# Tuning a minibinder against holo-[acyl-carrier-protein] synthase

The starting design is a helical minibinder of 93 residues, modelled against bacterial holo-[acyl-carrier-protein] synthase. Every structure and outcome here is a computer prediction, reflecting how a model judges the interface rather than any measurement of binding.

Target sequence: MYIGTDIVEVDRIRKAIERTGEPFLTRVFTPAERQYCDNAGGSRRRYDSYAARFAAKEAYSKAAGTGIGANAGLNEIEVTNLESGMPVLTLYGTAKAYFDAHFAGCRIDVSLSHTAKLAVATVLITKD

Starting binder: DDDDEDEIDWDEFEERAGEIVDRMVERRGSEEEYDDLMGQIETIALRLDSRGESWYEKFQDLEVVAKEFDLDPDDEEDRELAEDLIELFRRFR

Predicted starting complex, target first:
Amino acid sequence: MYIGTDIVEVDRIRKAIERTGEPFLTRVFTPAERQYCDNAGGSRRRYDSYAARFAAKEAYSKAAGTGIGANAGLNEIEVTNLESGMPVLTLYGTAKAYFDAHFAGCRIDVSLSHTAKLAVATVLITKD
Amino acid sequence: DDDDEDEIDWDEFEERAGEIVDRMVERRGSEEEYDDLMGQIETIALRLDSRGESWYEKFQDLEVVAKEFDLDPDDEEDRELAEDLIELFRRFR
Repeated sequence: MYIGTDIVEVDRIRKAIERTGEPFLTRVFTPAERQYCDNAGGSRRRYDSYAARFAAKEAYSKAAGTGIGANAGLNEIEVTNLESGMPVLTLYGTAKAYFDAHFAGCRIDVSLSHTAKLAVATVLITKD
Repeated sequence: DDDDEDEIDWDEFEERAGEIVDRMVERRGSEEEYDDLMGQIETIALRLDSRGESWYEKFQDLEVVAKEFDLDPDDEEDRELAEDLIELFRRFR
């Protein structure tokens, strides 16, 4: 059983995006995530969506036990949504290699929630 | 604000970060790295702000910071840059 949770202030994500822009966005988010978030309708929903995804990447990192310098960039941890709205967390590159090596036969589940001020995510890694 | 723990002036943080990154890219002869290094610093800052004490303590370790930024802690100038980055991240204690 491996579980991680993270809470982030939406305003902190907004400030990072407004102040740092592309260098931050490309480092943290995949193109698919950016397209989804940027098309969320209105600036409030845009930043809620980005904040939720940042929280999910952090929650995954805590669940997997990946610390500072643990070889996974945050843009290798992708959160997308099915047509039902269900979030799905997918790993790429070095993050995927790490997961396959340390969590063989496991599945990843993610849950997202937010208010106007806070985004929260929980990630569960269980044996399939 | 008068009694709040509003510890982070993000404008001042970004100005100081830019000064450090200017020195890094000048030393490396690699001005094309400026944006990537600024993005790296902002990402770490946001994670420090979100994660709390254990991450903060790791980013006070010279070897951790030096490794994160590809600095040689045995080189005097790289060591000074790593120490400046530690001081920058001390804002999140």

Binder helix 2 supplies most of the contacts. Its T43 and L46 rest on a hydrophobic patch formed by target F24, V28 and F54. Around them, D36 and D49 form salt bridges with target R27 and R12, while R47 and R51 pair with target E58. Helix 1 lies against target R12 and R19, and helix 3 meets the target loop around I68.

Each mutant is built on the template, the best design so far, and compared with it. Mutations always refer to the binder, and target residues are labelled as such.

## 1. E14D + D35N + G39A + R47M

This mutant ranks better and becomes the template. In helix 2, M47 gives up the arginine's salt bridge with target E58 and lies against target I68, a suitable nonpolar partner. A39 adds a methyl group against target P23, which N35 now only grazes. D14 keeps the contact with target R19. With four simultaneous changes, none can be credited alone.

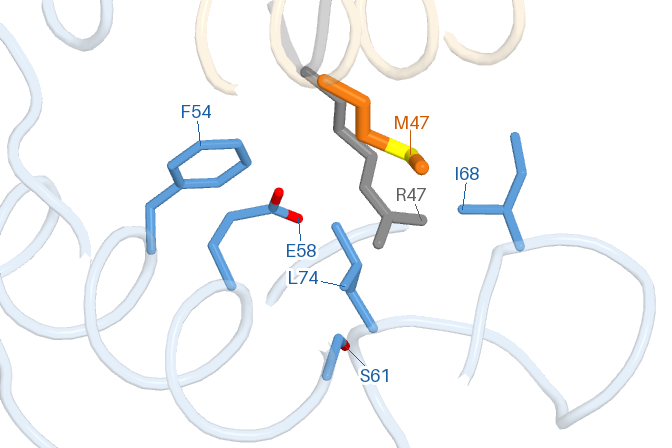
R47M beside target F54, E58 and I68, with the old side chain in gray, the new one in orange and target residues in blue. Here and below, any dashes link polar atoms that lie close in one sampled model; the description keeps to bonds found in a majority of the models.

## 2. W10Y + Q40N + L46R + F59M

The mutant ranks far lower, and the model cannot place it reliably on the target. In the template, W10 rests on target R12 and R19, Q40 on target R27, and L46 on target R12, I13, F24 and F54. Putting a positive charge into that largely hydrophobic site, next to a target arginine, makes L46R the likeliest culprit, though it is not isolated.

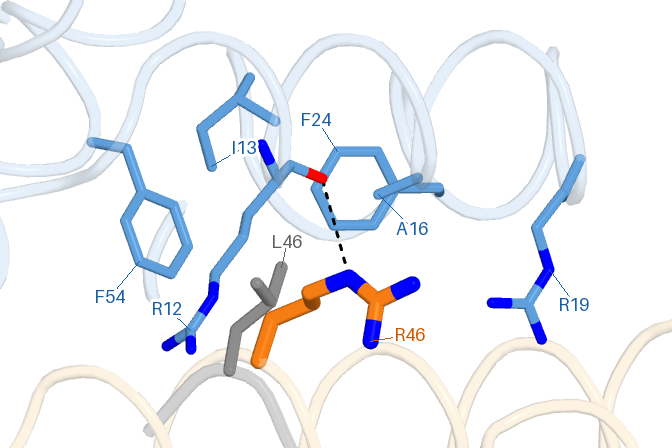
L46R among target R12, I13, F24 and F54.

## 3. A39L + E42S + I44M

These helix 2 mutations are predicted to diminish binding sharply, leaving no dependable pose. A39 sits against target P23, where leucine may be too bulky. E42 only brushes the target and I44 has no lasting contact, so crowding at position 39 is a reasonable guess.

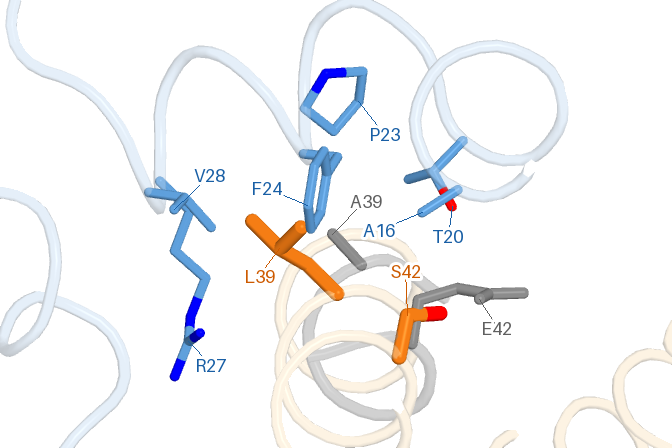
A39L and E42S facing target A16, T20, P23 and F24.

## 4. D36N + Q40M + D49P

This combination ranks worse. P49 loses the salt bridge with target R12, and proline also tends to disrupt a helix. N36 no longer makes the backbone hydrogen bond to target R27, although M40 still lies along that arginine. Removing two negative charges near target arginines plausibly contributes to the decline.

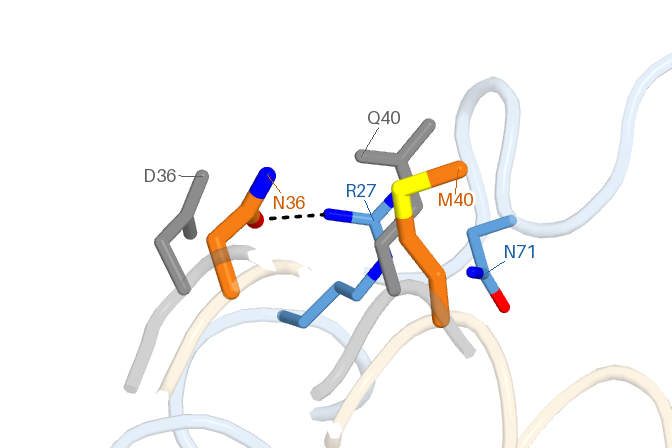
Q40M and D36N near target R27 and N71.

## 5. D6Q

The ranking is essentially unchanged, and the template is kept. Binder position 6 lies in a loop near the N-terminus, where neither aspartate nor glutamine makes a stable target contact.

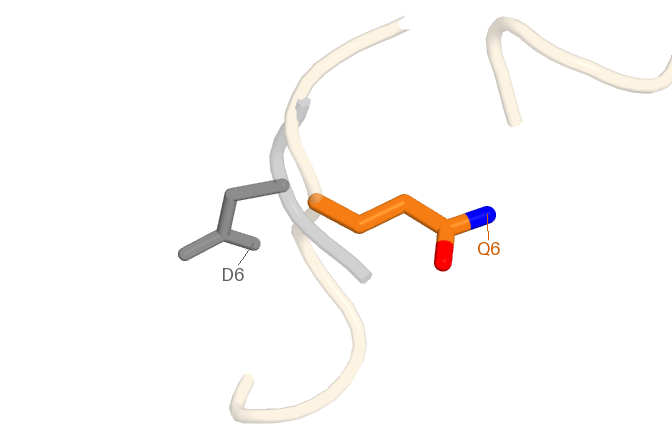
D6Q, with the old binder overlaid on the new pose and no target residue near enough to show.

## 6. E42L

E42L is expected to enhance affinity and is carried forward. The glutamate only skims target A16, T20 and F24, whereas leucine settles against A16. A nonpolar side chain probably suits this surface because it avoids partly burying an unpaired charge. Nearby, binder A39 gains contact with target T20, and S50 with target E58.

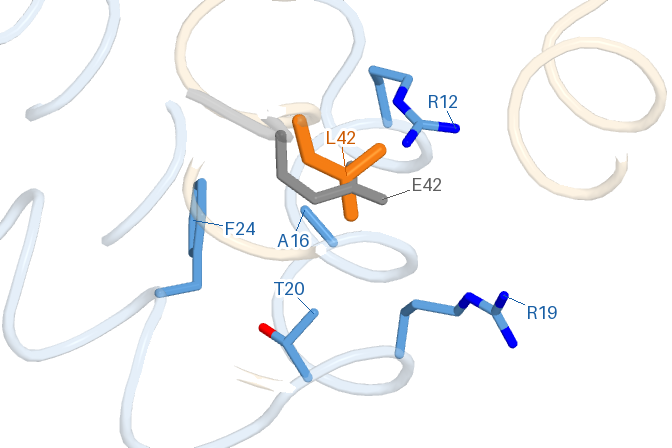
L42 in place of E42, near target A16, T20 and F24.

## 7. L48N

On its own, L48N ranks lower. Neither side chain at this helix 2 position holds a target contact, yet the interface shifts: binder W10 moves from target R12 to K15 and R19, and A39 and T43 lose contacts. The effect appears indirect, and the contacts do not reveal its cause.

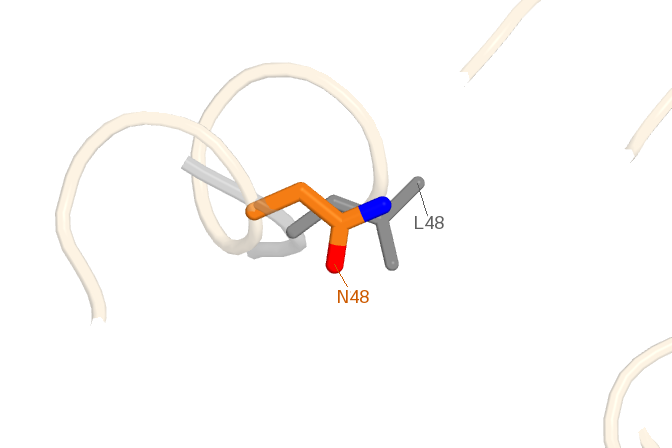
L48N, with no target residue close enough to draw.

## 8. Y34F + T43I + L46T + F59W

This set is expected to reduce affinity greatly. F34 lacks the hydroxyl needed for the hydrogen bond to target R19. The smaller, more polar T46 keeps target F54 but loses R12 and F24. In contrast, I43 extends its reach from target R27 to F24 and V28, while position 59 stays clear of the target. The losses at 34 and 46 may outweigh any gain at 43.

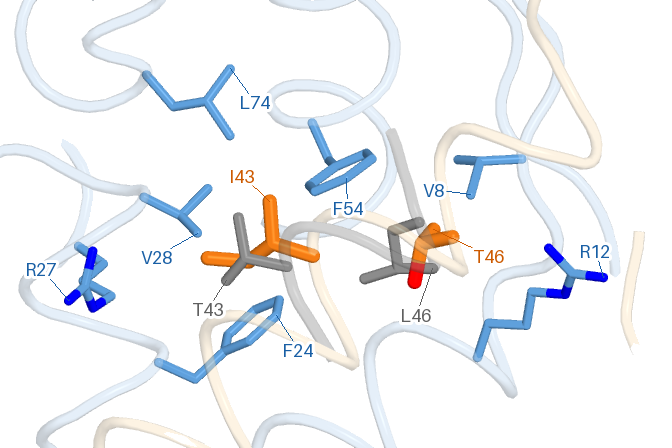
T43I and L46T against target F24, R27, V28 and F54.

## 9. D14E + S50V + R51K + F92Y

The mutant ranks much worse, and its position on the target is uncertain. In the template, S50 hydrogen-bonds to target D6 and E58 and, through a backbone interaction, to K62. R51 pairs with target E58 and hydrogen-bonds to target S61. Valine has no hydroxyl and lysine offers fewer donors than arginine, so this network probably suffers. D14E may also disturb a salt bridge with target R12.

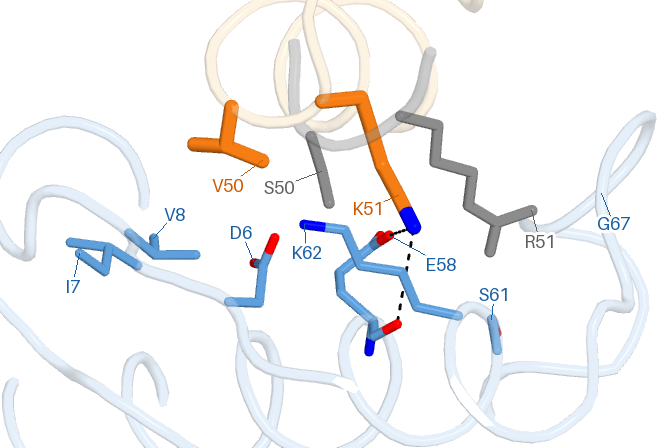
S50V and R51K near target D6, E58, S61 and K62.

## 10. Q40M

Tested alone, Q40M is predicted to diminish binding substantially. Methionine lies along target R27 just as glutamine does, and the only contact lost is between binder W55 and target I68. The polar amide may be a better neighbour for arginine, but the contacts do not explain so large a drop.

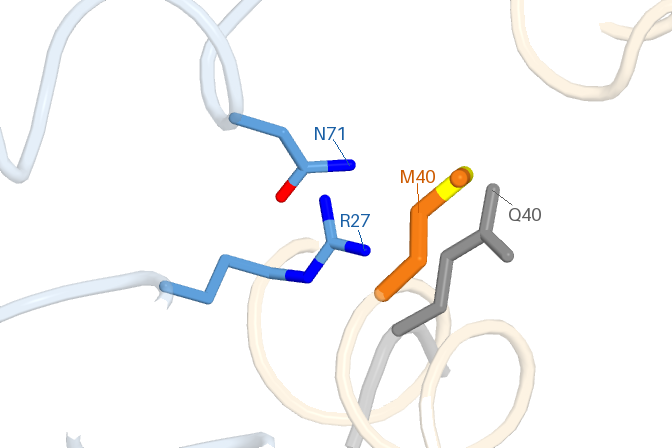
Q40M alongside target R27 and N71.

## 11. S50Y

This single mutation ranks far lower and yields no trustworthy pose. Tyrosine keeps a hydroxyl but carries it at the end of a large ring, which probably cannot fit where serine bonds to target D6 and E58. Together with mutant 9, this suggests that position 50 needs to be both small and polar.

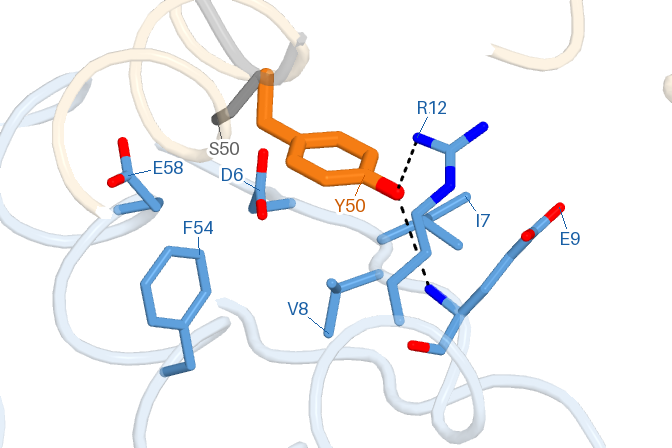
S50Y near target D6, V8, F54 and E58.

## 12. W10Q + D14Y + A39Q + Q40Y

A large loss of affinity is predicted, and the model settles on no clear arrangement. The template's W10 and D14 both engage target R12, A39 nestles against target T20, P23 and F24, and Q40 lies on target R27. As in mutant 3, a larger residue at 39 may not fit, but any of the four changes could contribute.

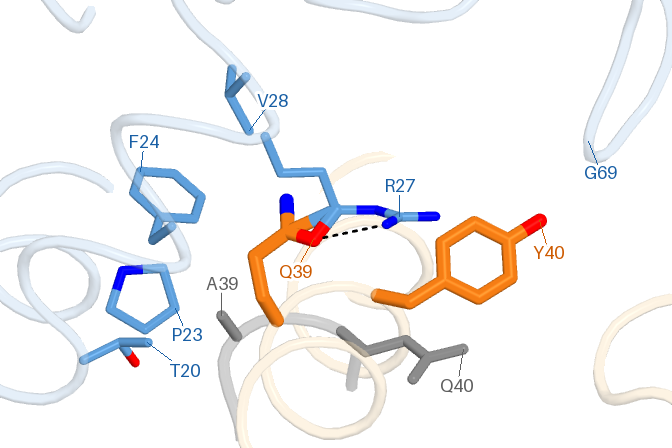
A39Q and Q40Y facing target T20, P23, F24 and R27.

## 13. T43I

T43I is predicted to boost binding and gives the new template. Threonine contacts only target R27, while isoleucine also reaches target F24 and V28. It keeps the branched shape and replaces the hydroxyl with hydrocarbon, which likely fills the hydrophobic patch better. The same mutation appears in mutant 8, where its companions apparently mask the benefit.

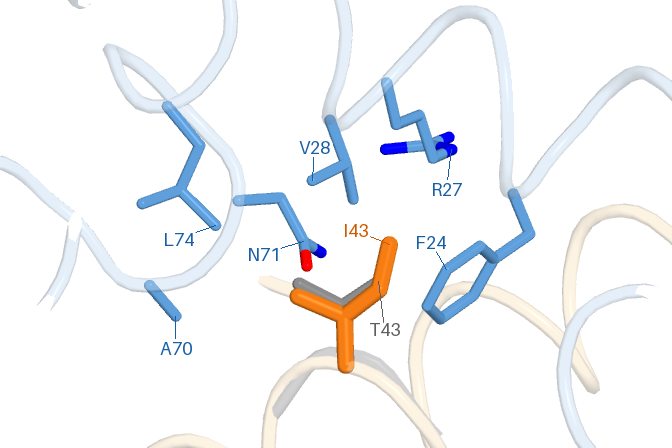
T43I beside target F24, R27 and V28.

## 14. D14A + G18A + L48N

The triple mutant ranks higher, and all three mutations are kept. In helix 1, A14 gives up the salt bridge with target R12 and a backbone hydrogen bond to target R19, and rests against R19 instead. Binder W10 gains a hydrogen bond to the target R12 backbone and a contact with target K15. A18 hardly reaches R19, though alanine generally stabilizes a helix relative to glycine. N48 remains off the interface and, given mutant 7, may simply be a passenger.

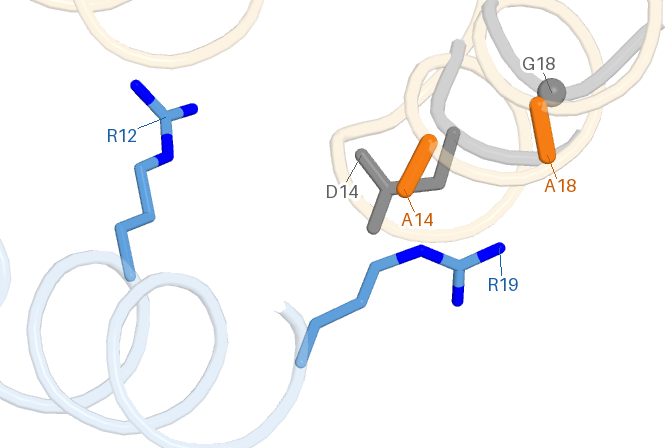
D14A and G18A near target R12 and R19.

## 15. A14D + A45S + Y56E

This mutant is expected to reduce affinity. D14 only grazes target R19 and does not recover its salt bridge, while binder W10 loses both newly gained contacts. S45 adds a hydrogen bond to target R12, evidently not enough to compensate. Position 56 in helix 3 has no lasting contact with either side chain.

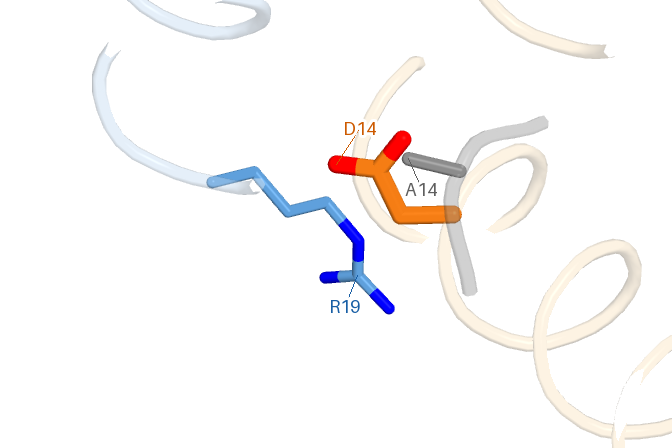
A14D next to target R19.

## 16. A14D

Alone, the reversion ranks far worse. D14 touches target R19 without forming a salt bridge. The hydrogen bond from binder W10 to the target R12 backbone disappears again, and binder E7 comes close to the like-charged target E9. Alanine may let helix 1 seat more favorably, which supports a role for D14A in mutant 14. Why the penalty is smaller in mutant 15 remains unclear.

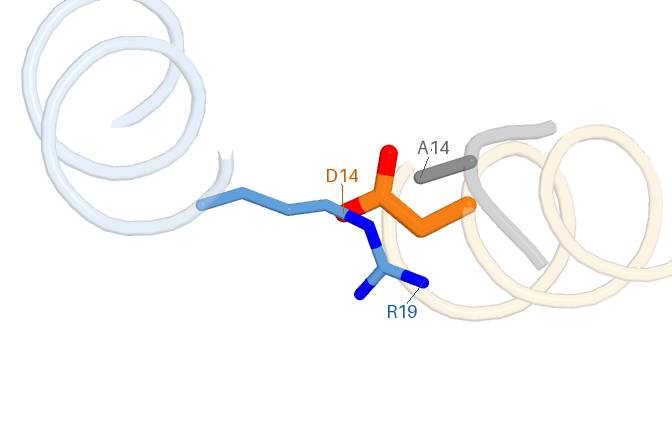
The single mutation A14D beside target R19.

## 17. I41V + L46M + F59E

These mutations rank lower. M46 keeps leucine's partners, target R12, F24 and F54, and adds target I13. However, E59 loses the phenylalanine's contact with target A70, and binder W10 loses its hydrogen bond to the target R12 backbone. Position 41 stays off the interface. The cause is not isolated, so methionine at 46 is not ruled out.

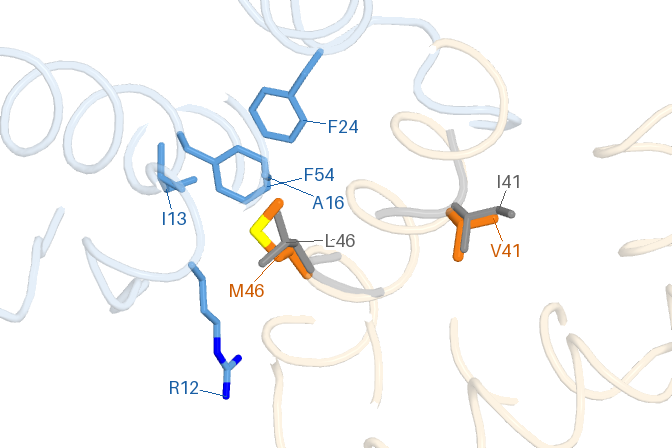
L46M and I41V, shown with target R12, I13, F24 and F54.

## The resulting design

Mutant 14 is the best overall. It ranks far better than the starting design, and its interface is predicted with confidence. It carries E14A + G18A + D35N + G39A + E42L + T43I + R47M + L48N.

Final binder: DDDDEDEIDWDEFAERAAEIVDRMVERRGSEEEYNDLMAQILIIALMNDSRGESWYEKFQDLEVVAKEFDLDPDDEEDRELAEDLIELFRRFR

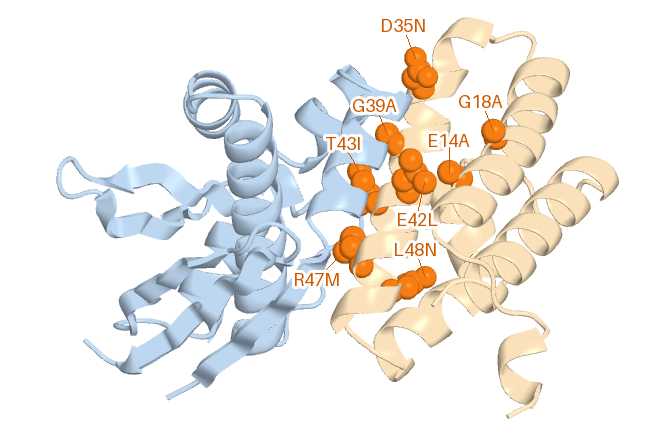
The final complex, with the target in pale blue, the binder in pale orange and the side chains that differ from the start as orange spheres.

## What the target asks of a binder

The predictions favor a helix with a nonpolar centre. L42 meets target A16, I43 covers target F24 and V28, and L46 lies on target F24 and F54. Single mutations support the choices at 42 and 43. A small A39 against target T20, P23 and F24 also seems preferred, although the evidence at 39 and 46 comes from combined mutations.

Around this centre, the favored design is polar. D36 and D49 pair with target R27 and R12, Q40 lies along target R27, and S50 and R51 bond to the region of target D6, E58 and S61. On helix 1, the predictions favor alanine over aspartate at 14, with W10 resting on target R12 and K15. Nonpolar M47 and F59 meet the target loop at A70.

The clearest things to avoid are tyrosine at 50, methionine at 40 and aspartate at 14 in the final background. Larger residues at 39, polar or charged ones at 46 and proline at 49 are also suspect. Extra hydrophobicity is predicted to help where it faces nonpolar target surface, but it can be costly beside the target's charged residues.